Client: My target is a DUF6869 domain-containing protein from Xanthomonadaceae: MDRWSSIGEWADAYIRVYDQDASLDETHPDYLAAYEFMVELVGPAAEECWDGILAVVERRPSEKVLGMLAAGPVEDLINHSGNEFIDRIEERSRRDPFFRQMLHGVWESGSREVWARVEAARGVNGNAA

My starting nanobody, numbered sequentially along the chain, is: QVQLQESGGGLVQPGGSLRLSCAASGRTISTDHASWFRQAPGKEREFVAVAFSTPDVTFYADSVQGRFTVSRDDAKNTVYLQMNSLKPEDTAVYYCAILHISESGRNYLYWGQGTQVTVSA

Modelled complex:
């Protein structure tokens, strides 16, 4: 049985696990959701991974959650599927300053060409410089 | 270099039991999440069970809850999956996976080569 009925429920669980003020017991099912989000979605389910990233960002979570999202799922997506998603990364960055800010938490990843485009999309005055 | 070697697969009748092992080398896995996935012919790989690095924190897929038990022996750097009450639908290649999440949030994911489990009707 699917523990979550939507990508939004996965995003909520991810946020609860990594929230700055989180006090959940590690036996809570949200920890499984966050685990599956990081492991199961990234490789073979890249479209669901992308949708999950957007769902997290749209919820405007804390800087800690965004940093975890950037260094984990976003970086992994760029490494494994960067060519497929770079256009969407650029387009979302143009529309959403919050998404653009999140990209500054992403470590250099993907192909040289994809990474150059990520850097250009997020801007030169980020916190990674 | 990190390597994961699964063993213990085989042919078993419905209702039977098997115990899978995953021996890790190249890193100490005591601080890693250790899990089992499976892939049946023609299907996508699916989650089976995870033993978090925190002692006694485990999770299972609904389809195996109550029948399978994941465990770890950190002294032996090994992860186990005890499979009881096996059904034909449990037939799959079973993969061990190790996830390390760094302090910066980066994911380091390692996979084994898999071991075949066949439950004949």
């Amino acid at each position: 049985m699917d523990r979550w009925s939507s990508i939004g429920e996965w995003a909520d669980a991810y946020i609860r696990v990594y929230d700055q003020d989180a006090s959940l017991d590690e036996t809570h099912p949200d920890y499984l959701a966050a685990y599956e989000f990081m492991v199961e979605l990234v490789g073979p389910a890249a479209e669901e991974c992308w949708d999950g990233i957007l769902a997290v960002v749209e919820r405007r979570p804390s800087e800690k959650v965004l940093g975890m999202l950037a260094a984990g799922p976003v970086e992994d997506l760029i490494n494994h599927s960067g060519n497929e998603f770079i256009d969407r990364i650029e387009e979302r960055s143009r529309r959403d300053p919050f998404f653009r800010q999140m990209l500054h938490g992403v470590w250099e990843s993907g192909s040289r060409e994809v990474w150059a485009r990520v850097e250009a999309a997020r801007g030169v005055n980020g916190n990674a410089a | 270099q990190v390597q994961l070697q699964e063993s213990g697969g085989g042919l078993v009748q419905p209702g039977g039991s098997l115990r899978l092992s995953c021996a890790a080398s190249g890193r100490t896995i005591s601080t890693d999440h250790a899990s089992w996935f499976r892939q049946a012919p023609g299907k996508e790989r699916e989650f089976v069970a995870v033993a978090f690095s925190t002692p006694d924190v485990t999770f299972y897929a609904d389809s195996v809850q109550g029948r399978f038990t994941v465990s770890r022996d950190d002294a032996k750097n090994t992860v186990y999956l005890q499979m009881n009450s096996l059904k034909p639908e449990d037939t799959a290649v079973y993969y061990c996976a190790i996830l390390h999440i760094s302090e910066s949030g980066r994911n380091y994911l390692y996979w084994g080569q898999g071991t075949q489990v066949t439950v004949s009707a």

How does it sit?

Consultant: Every structure and outcome here is a computed prediction, untested by experiment. The binder's His33, Ser35, Val50, Phe52 and Leu99 surround target Tyr35. CDR2 also meets the target between Glu26 and Leu32, while CDR3 reaches its Met38, Gly72, Glu75 and Trp107. Binder Phe37, Leu109 and Trp111 cover target Val39.

Client: Take the best binder so far as the parent sequence. What about isoleucine in place of Phe52, arginine in place of Phe59 and leucine in place of Arg106?

Consultant: Phe52 touches target Tyr31 and Tyr35, and Phe59 lies against target Thr27, His28, Tyr31 and Leu32. Arg106 forms a salt bridge with target Glu75 and touches Trp107. This mutant is predicted to diminish binding sharply. It has no reliable placement, so no single swap can be blamed.

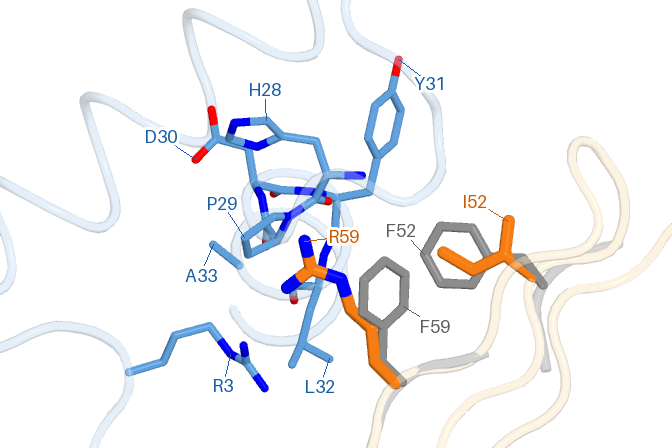
Arginine in place of Phe59 and isoleucine in place of Phe52, overlaid on the earlier pose, with old side chains gray, new ones orange and target residues, including Tyr31 and Leu32, blue. Throughout, dashed lines are the polar contacts of just the one model drawn; the discussion ignores those that don't recur across predictions.

Client: And phenylalanine in place of Ile101, lysine in place of Ser104 and asparagine in place of Arg106?

Consultant: Ile101 touches target Met38, Ser104 grazes target Ala71 and Trp107, and Arg106 pairs with target Glu75. The mutant comes out far behind in the prediction. Its pose is uncertain, though removing the salt bridge may contribute.

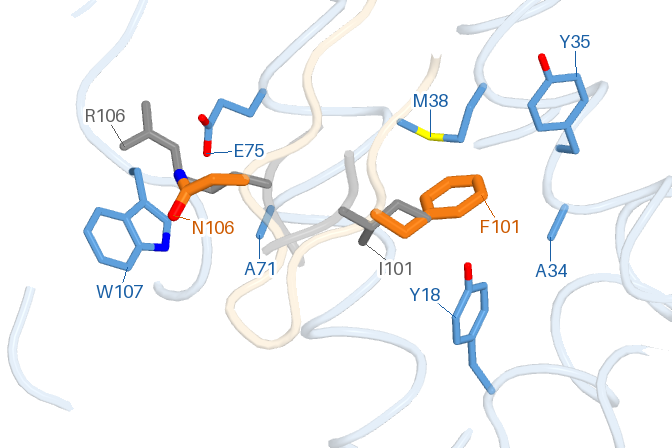
Asparagine in place of Arg106 and phenylalanine in place of Ile101, with target Met38, Glu75 and Trp107.

Client: Lysine in place of Phe59, alone?

Consultant: That ring spans target Thr27, His28, Tyr31 and Leu32. Predicted binding is essentially unchanged, and the parent sequence stays. Lysine keeps Thr27 and Leu32 and hydrogen-bonds to the Thr27 backbone, while binder His33 bonds to target Tyr31. These bonds may offset the lost ring contacts.

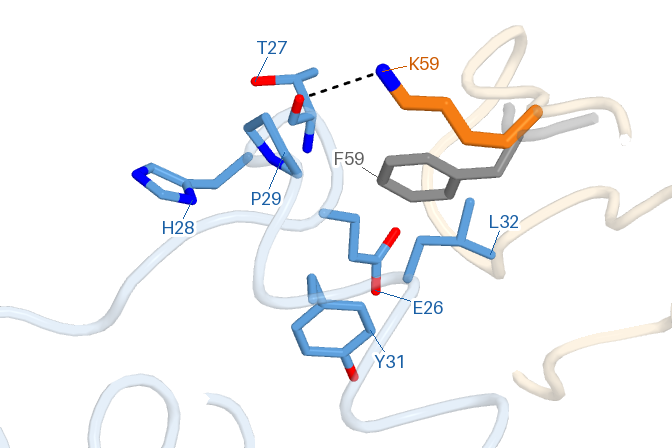
Lysine in place of Phe59, with target Thr27 and Leu32.

Client: Asparagine in place of Val50, tyrosine in place of Phe52 and tryptophan in place of Phe59?

Consultant: Val50 and Phe52 meet target Tyr35, and both phenylalanines touch target Tyr31. This is a large predicted loss, with no dependable pose. Added polarity and bulk may disrupt a close hydrophobic fit.

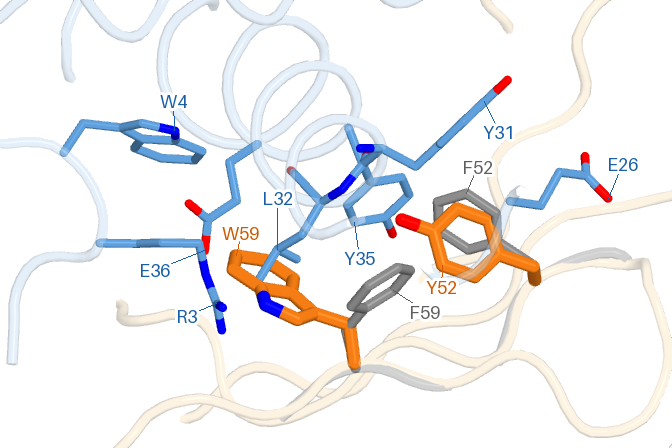
Tryptophan in place of Phe59 and tyrosine in place of Phe52, overlaid on the earlier pose, with target Tyr31, Leu32 and Tyr35.

Client: Tyrosine in place of Val57?

Consultant: Val57 rests against target Glu26. The mutant comes out about level in the prediction and is not kept. Tyrosine adds contact with target Thr27, including a bond to its backbone, but binder Phe59 loses Thr27 and binder Phe47 loses target Leu32, suggesting an even trade.

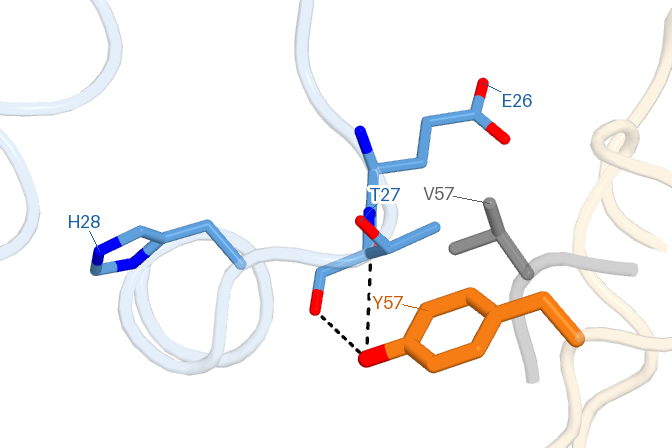
Tyrosine in place of Val57, with target Glu26 and Thr27.

Client: Isoleucine in place of Val50 with tyrosine in place of Phe52?

Consultant: Both existing residues press against target Tyr35. Predicted binding is greatly reduced, and no trustworthy pose emerges. These swaps add only a carbon and a hydroxyl, so I suspect at least one position has little spare room.

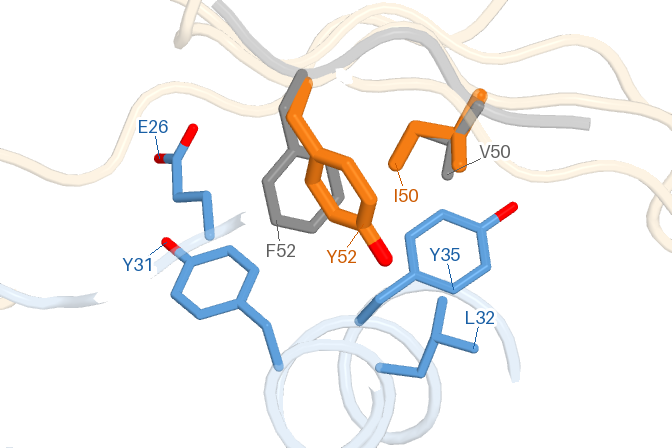
Tyrosine in place of Phe52 and isoleucine in place of Val50, with target Tyr31 and Tyr35.

Client: Serine in place of Thr54?

Consultant: Thr54 hydrogen-bonds to target Glu26 and nestles against it. The mutant underperforms in silico. Serine keeps the bond but loses the packing, and binder Phe59 slips off target Thr27. Threonine's methyl group may help shape this loop.

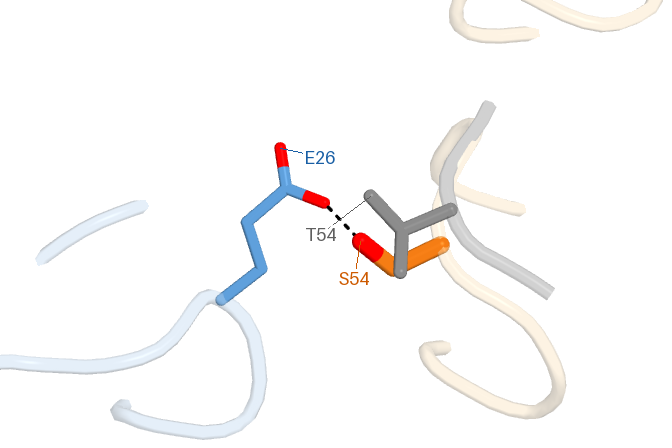
Serine in place of Thr54, with target Glu26.

Client: Asparagine in place of Gly105?

Consultant: Gly105 only brushes target Met68, Ala71 and Gly72. The swap is predicted to diminish binding. Asparagine makes firmer contact with Met68, which does not explain the loss; perhaps the loop needs glycine's backbone freedom.

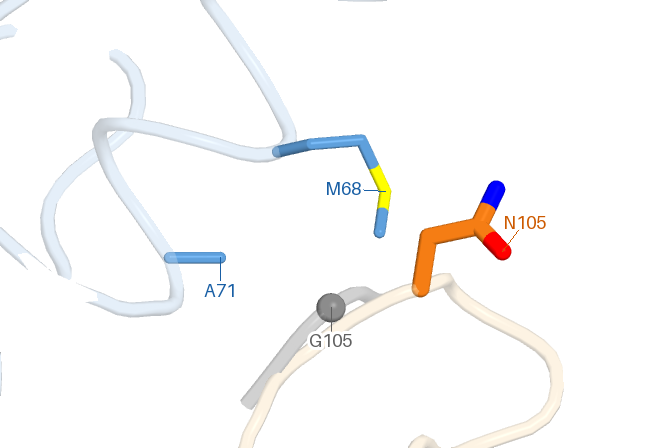
Asparagine in place of Gly105, with target Met68 and Ala71.

Client: Lysine in place of Phe59, arginine in place of Ser104 and serine in place of Tyr108?

Consultant: Phe59 covers the patch around target Leu32, Ser104 skims target Ala71 and Trp107, and Tyr108 has no persistent contact. This mutant comes out ahead in the prediction and becomes the parent sequence. Arg104 lies along Ala71 and Trp107 and forms a salt bridge with target Glu75, while binder Gly105 bonds backbone to backbone with target Gly72. Lys59 again bonds to target Thr27, and Ser108 makes no lasting contact. Since lysine alone is neutral, arginine is the likeliest contributor, though its effect is not separated from serine's.

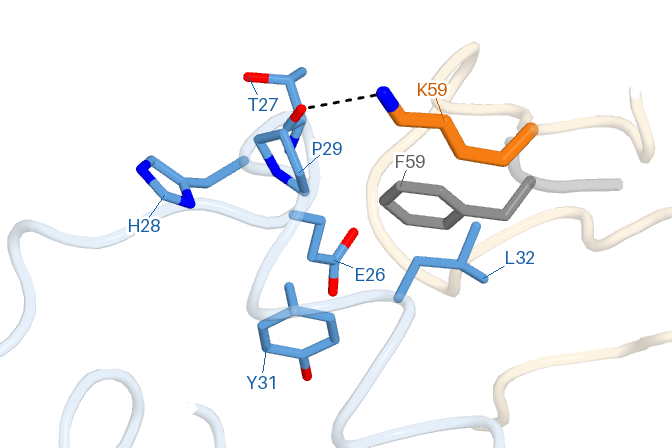
Lysine in place of Phe59, with target Thr27, Tyr31 and Leu32.

Client: Tyrosine in place of Ala34, tryptophan in place of Phe52 and histidine in place of Thr54?

Consultant: Ala34 hardly reaches target Tyr35, Phe52 now touches target Glu26, Tyr31 and Tyr35, and Thr54 bonds to Glu26. The mutant underperforms badly in silico and has no clear placement. All these side chains grow, so crowding is plausible.

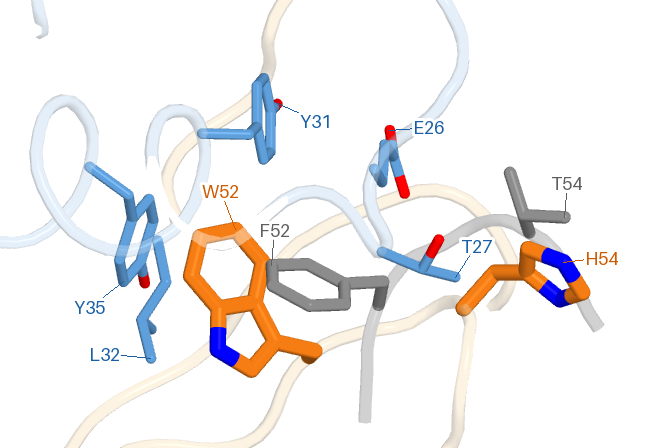
Tryptophan in place of Phe52 and histidine in place of Thr54, with target Glu26, Tyr31 and Tyr35.

Client: Phenylalanine in place of Lys59?

Consultant: Lys59 touches target Thr27 and Leu32 and bonds to the Thr27 backbone. The reversal is predicted to boost binding and is carried forward. The ring regains target His28 and Tyr31, and in this background the broader packing seems to outweigh the hydrogen bonds lost.

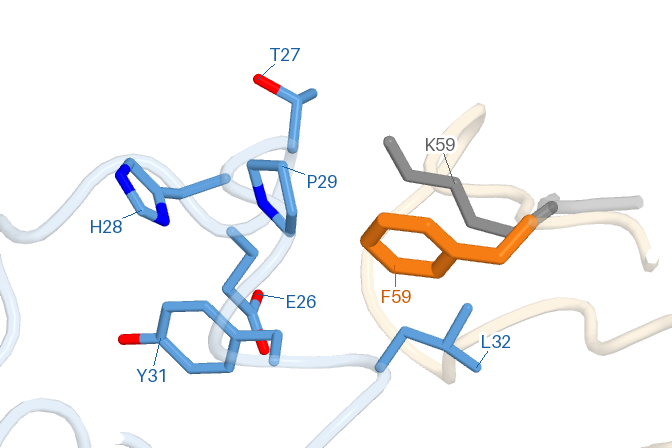
Phenylalanine in place of Lys59, with target Thr27, His28, Tyr31 and Leu32.

Client: Histidine in place of both Phe52 and Thr54?

Consultant: Phe52 contacts target Tyr31 and Tyr35, and Thr54 bonds to target Glu26. Predicted binding is reduced. His52 retains only Tyr31, and His54 lets go of the target. Either the more polar ring or the missing hydroxyl could be responsible.

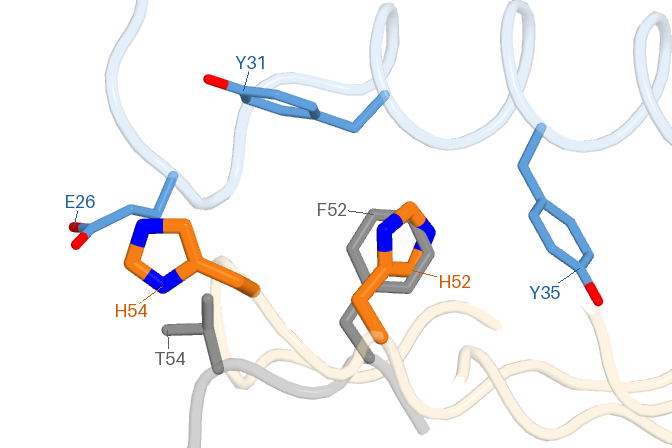
Histidine in place of Phe52 and Thr54, with target Glu26, Tyr31 and Tyr35.

Client: Serine in place of Thr54, tyrosine in place of Val57 and arginine in place of Phe59?

Consultant: Thr54 holds target Glu26, Val57 touches target Glu26 and Thr27, and Phe59 covers its usual patch. The result is a predicted loss. Ser54 and Tyr57 keep those partners, but Arg59 reaches only target Leu32. Losing the ring may matter, although the serine swap is also unfavorable alone.

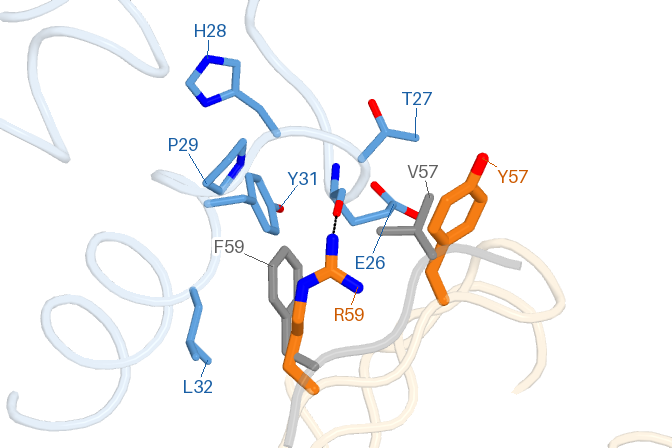
Arginine in place of Phe59 and tyrosine in place of Val57, with target Glu26, Thr27 and Leu32.

Client: Serine in place of Thr54 with aspartate in place of Arg104?

Consultant: Thr54 bonds to target Glu26, and Arg104 engages target Ala71, Glu75 and Trp107. The mutant comes out behind in the prediction. Ser54 still bonds to Glu26, but Asp104 loses the salt bridge and scarcely reaches Ala71 or Trp107. A short acid probably suits the neighborhood of Glu75 poorly, though serine may share the blame.

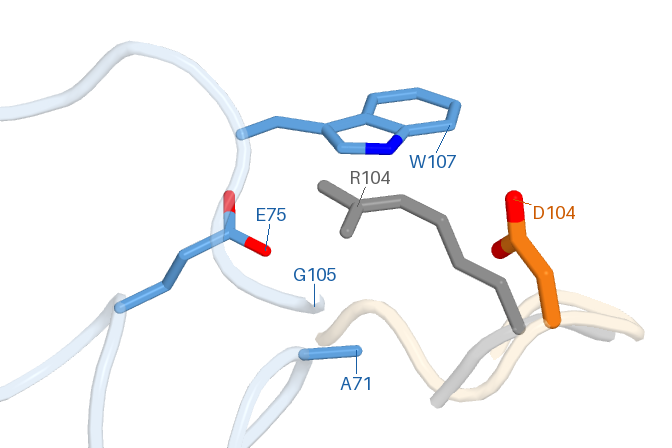
Aspartate in place of Arg104, with target Ala71, Glu75 and Trp107.

Client: Tyrosine in place of Val50 and phenylalanine in place of Leu109?

Consultant: Val50 meets target Tyr35, and Leu109 meets target Val39 and Val42. The predicted loss is large. Tyr50 adds target Leu32 and Glu36, and Phe109 keeps both valines, but binder Phe47 loses Leu32 and binder Trp111 loses Val39. The bigger rings may displace their framework neighbors.

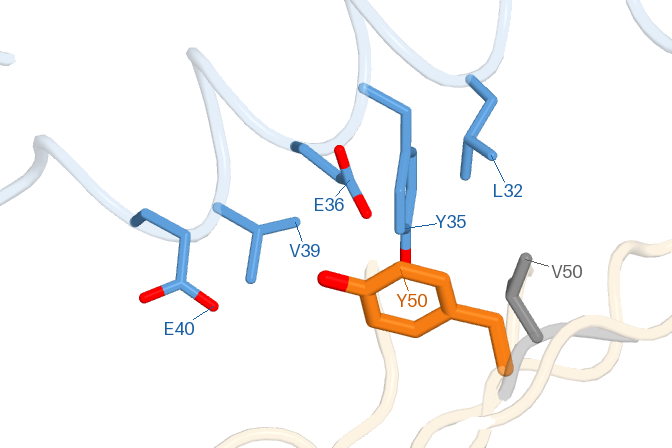
Tyrosine in place of Val50, with target Leu32, Tyr35 and Glu36.

Client: Lysine in place of Phe59 and methionine in place of Asn107?

Consultant: Phe59 touches target Thr27, His28, Tyr31 and Leu32, while binder Asn107 only skirts target Met38, Ala71, Gly72, Pro73 and Asp76. The mutant outperforms the parent sequence in silico and replaces it. Met107 settles against Met38, Gly72, Pro73 and Asp76, and Lys59 recovers its bond to Thr27. Lysine is neutral or behind phenylalanine in the direct comparisons, so I infer that methionine helps by filling a largely nonpolar hollow, though it is never tried alone.

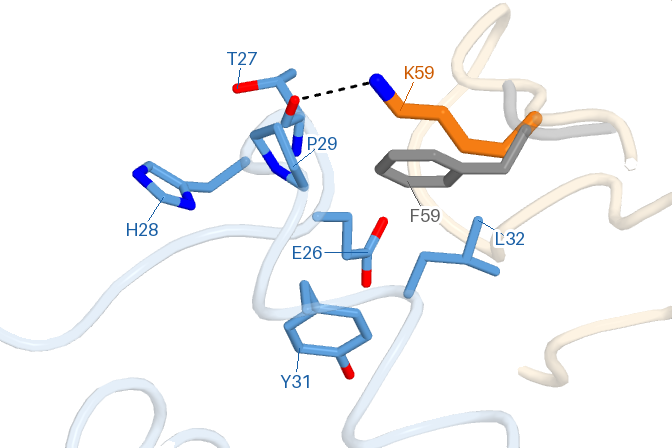
Lysine in place of Phe59, with target Thr27, His28 and Leu32.

Client: Which design is best overall?

Consultant: That one, with predicted binding greatly improved over the start. It carries Lys59, Arg104, Met107 and Ser108: QVQLQESGGGLVQPGGSLRLSCAASGRTISTDHASWFRQAPGKEREFVAVAFSTPDVTKYADSVQGRFTVSRDDAKNTVYLQMNSLKPEDTAVYYCAILHISERGRMSLYWGQGTQVTVSA

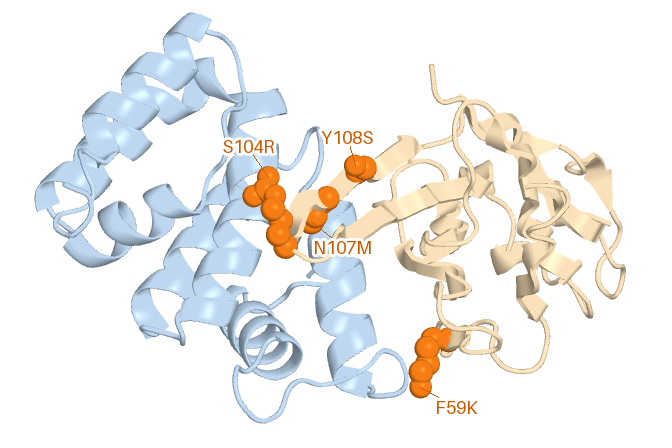
The final complex, with the target pale blue, the binder pale orange and side chains that differ from the start as orange spheres.

Client: What does this target want from a binder?

Consultant: The predictions favor a snug fit around target Tyr35, with compact Val50 and aromatic Phe52 on the binder, supported by His33, Leu99 and a hydrogen bond from Ser35. They favor threonine at binder position 54 for target Glu26, and keeping the hydrophobic Phe37, Leu109 and Trp111 over target Val39. Binder position 59 accepts phenylalanine or lysine, with phenylalanine level or ahead when compared directly.

In CDR3, they favor a long, positive side chain at 104 for target Glu75 and Trp107, glycine at 105 beside target Gly72, and a flexible hydrophobic residue at 107 for target Met38 and Pro73. They argue against serine or histidine at binder position 54, an acid at 104, and bulkier or more polar residues at 50 and 52, although much of that evidence comes from combined swaps.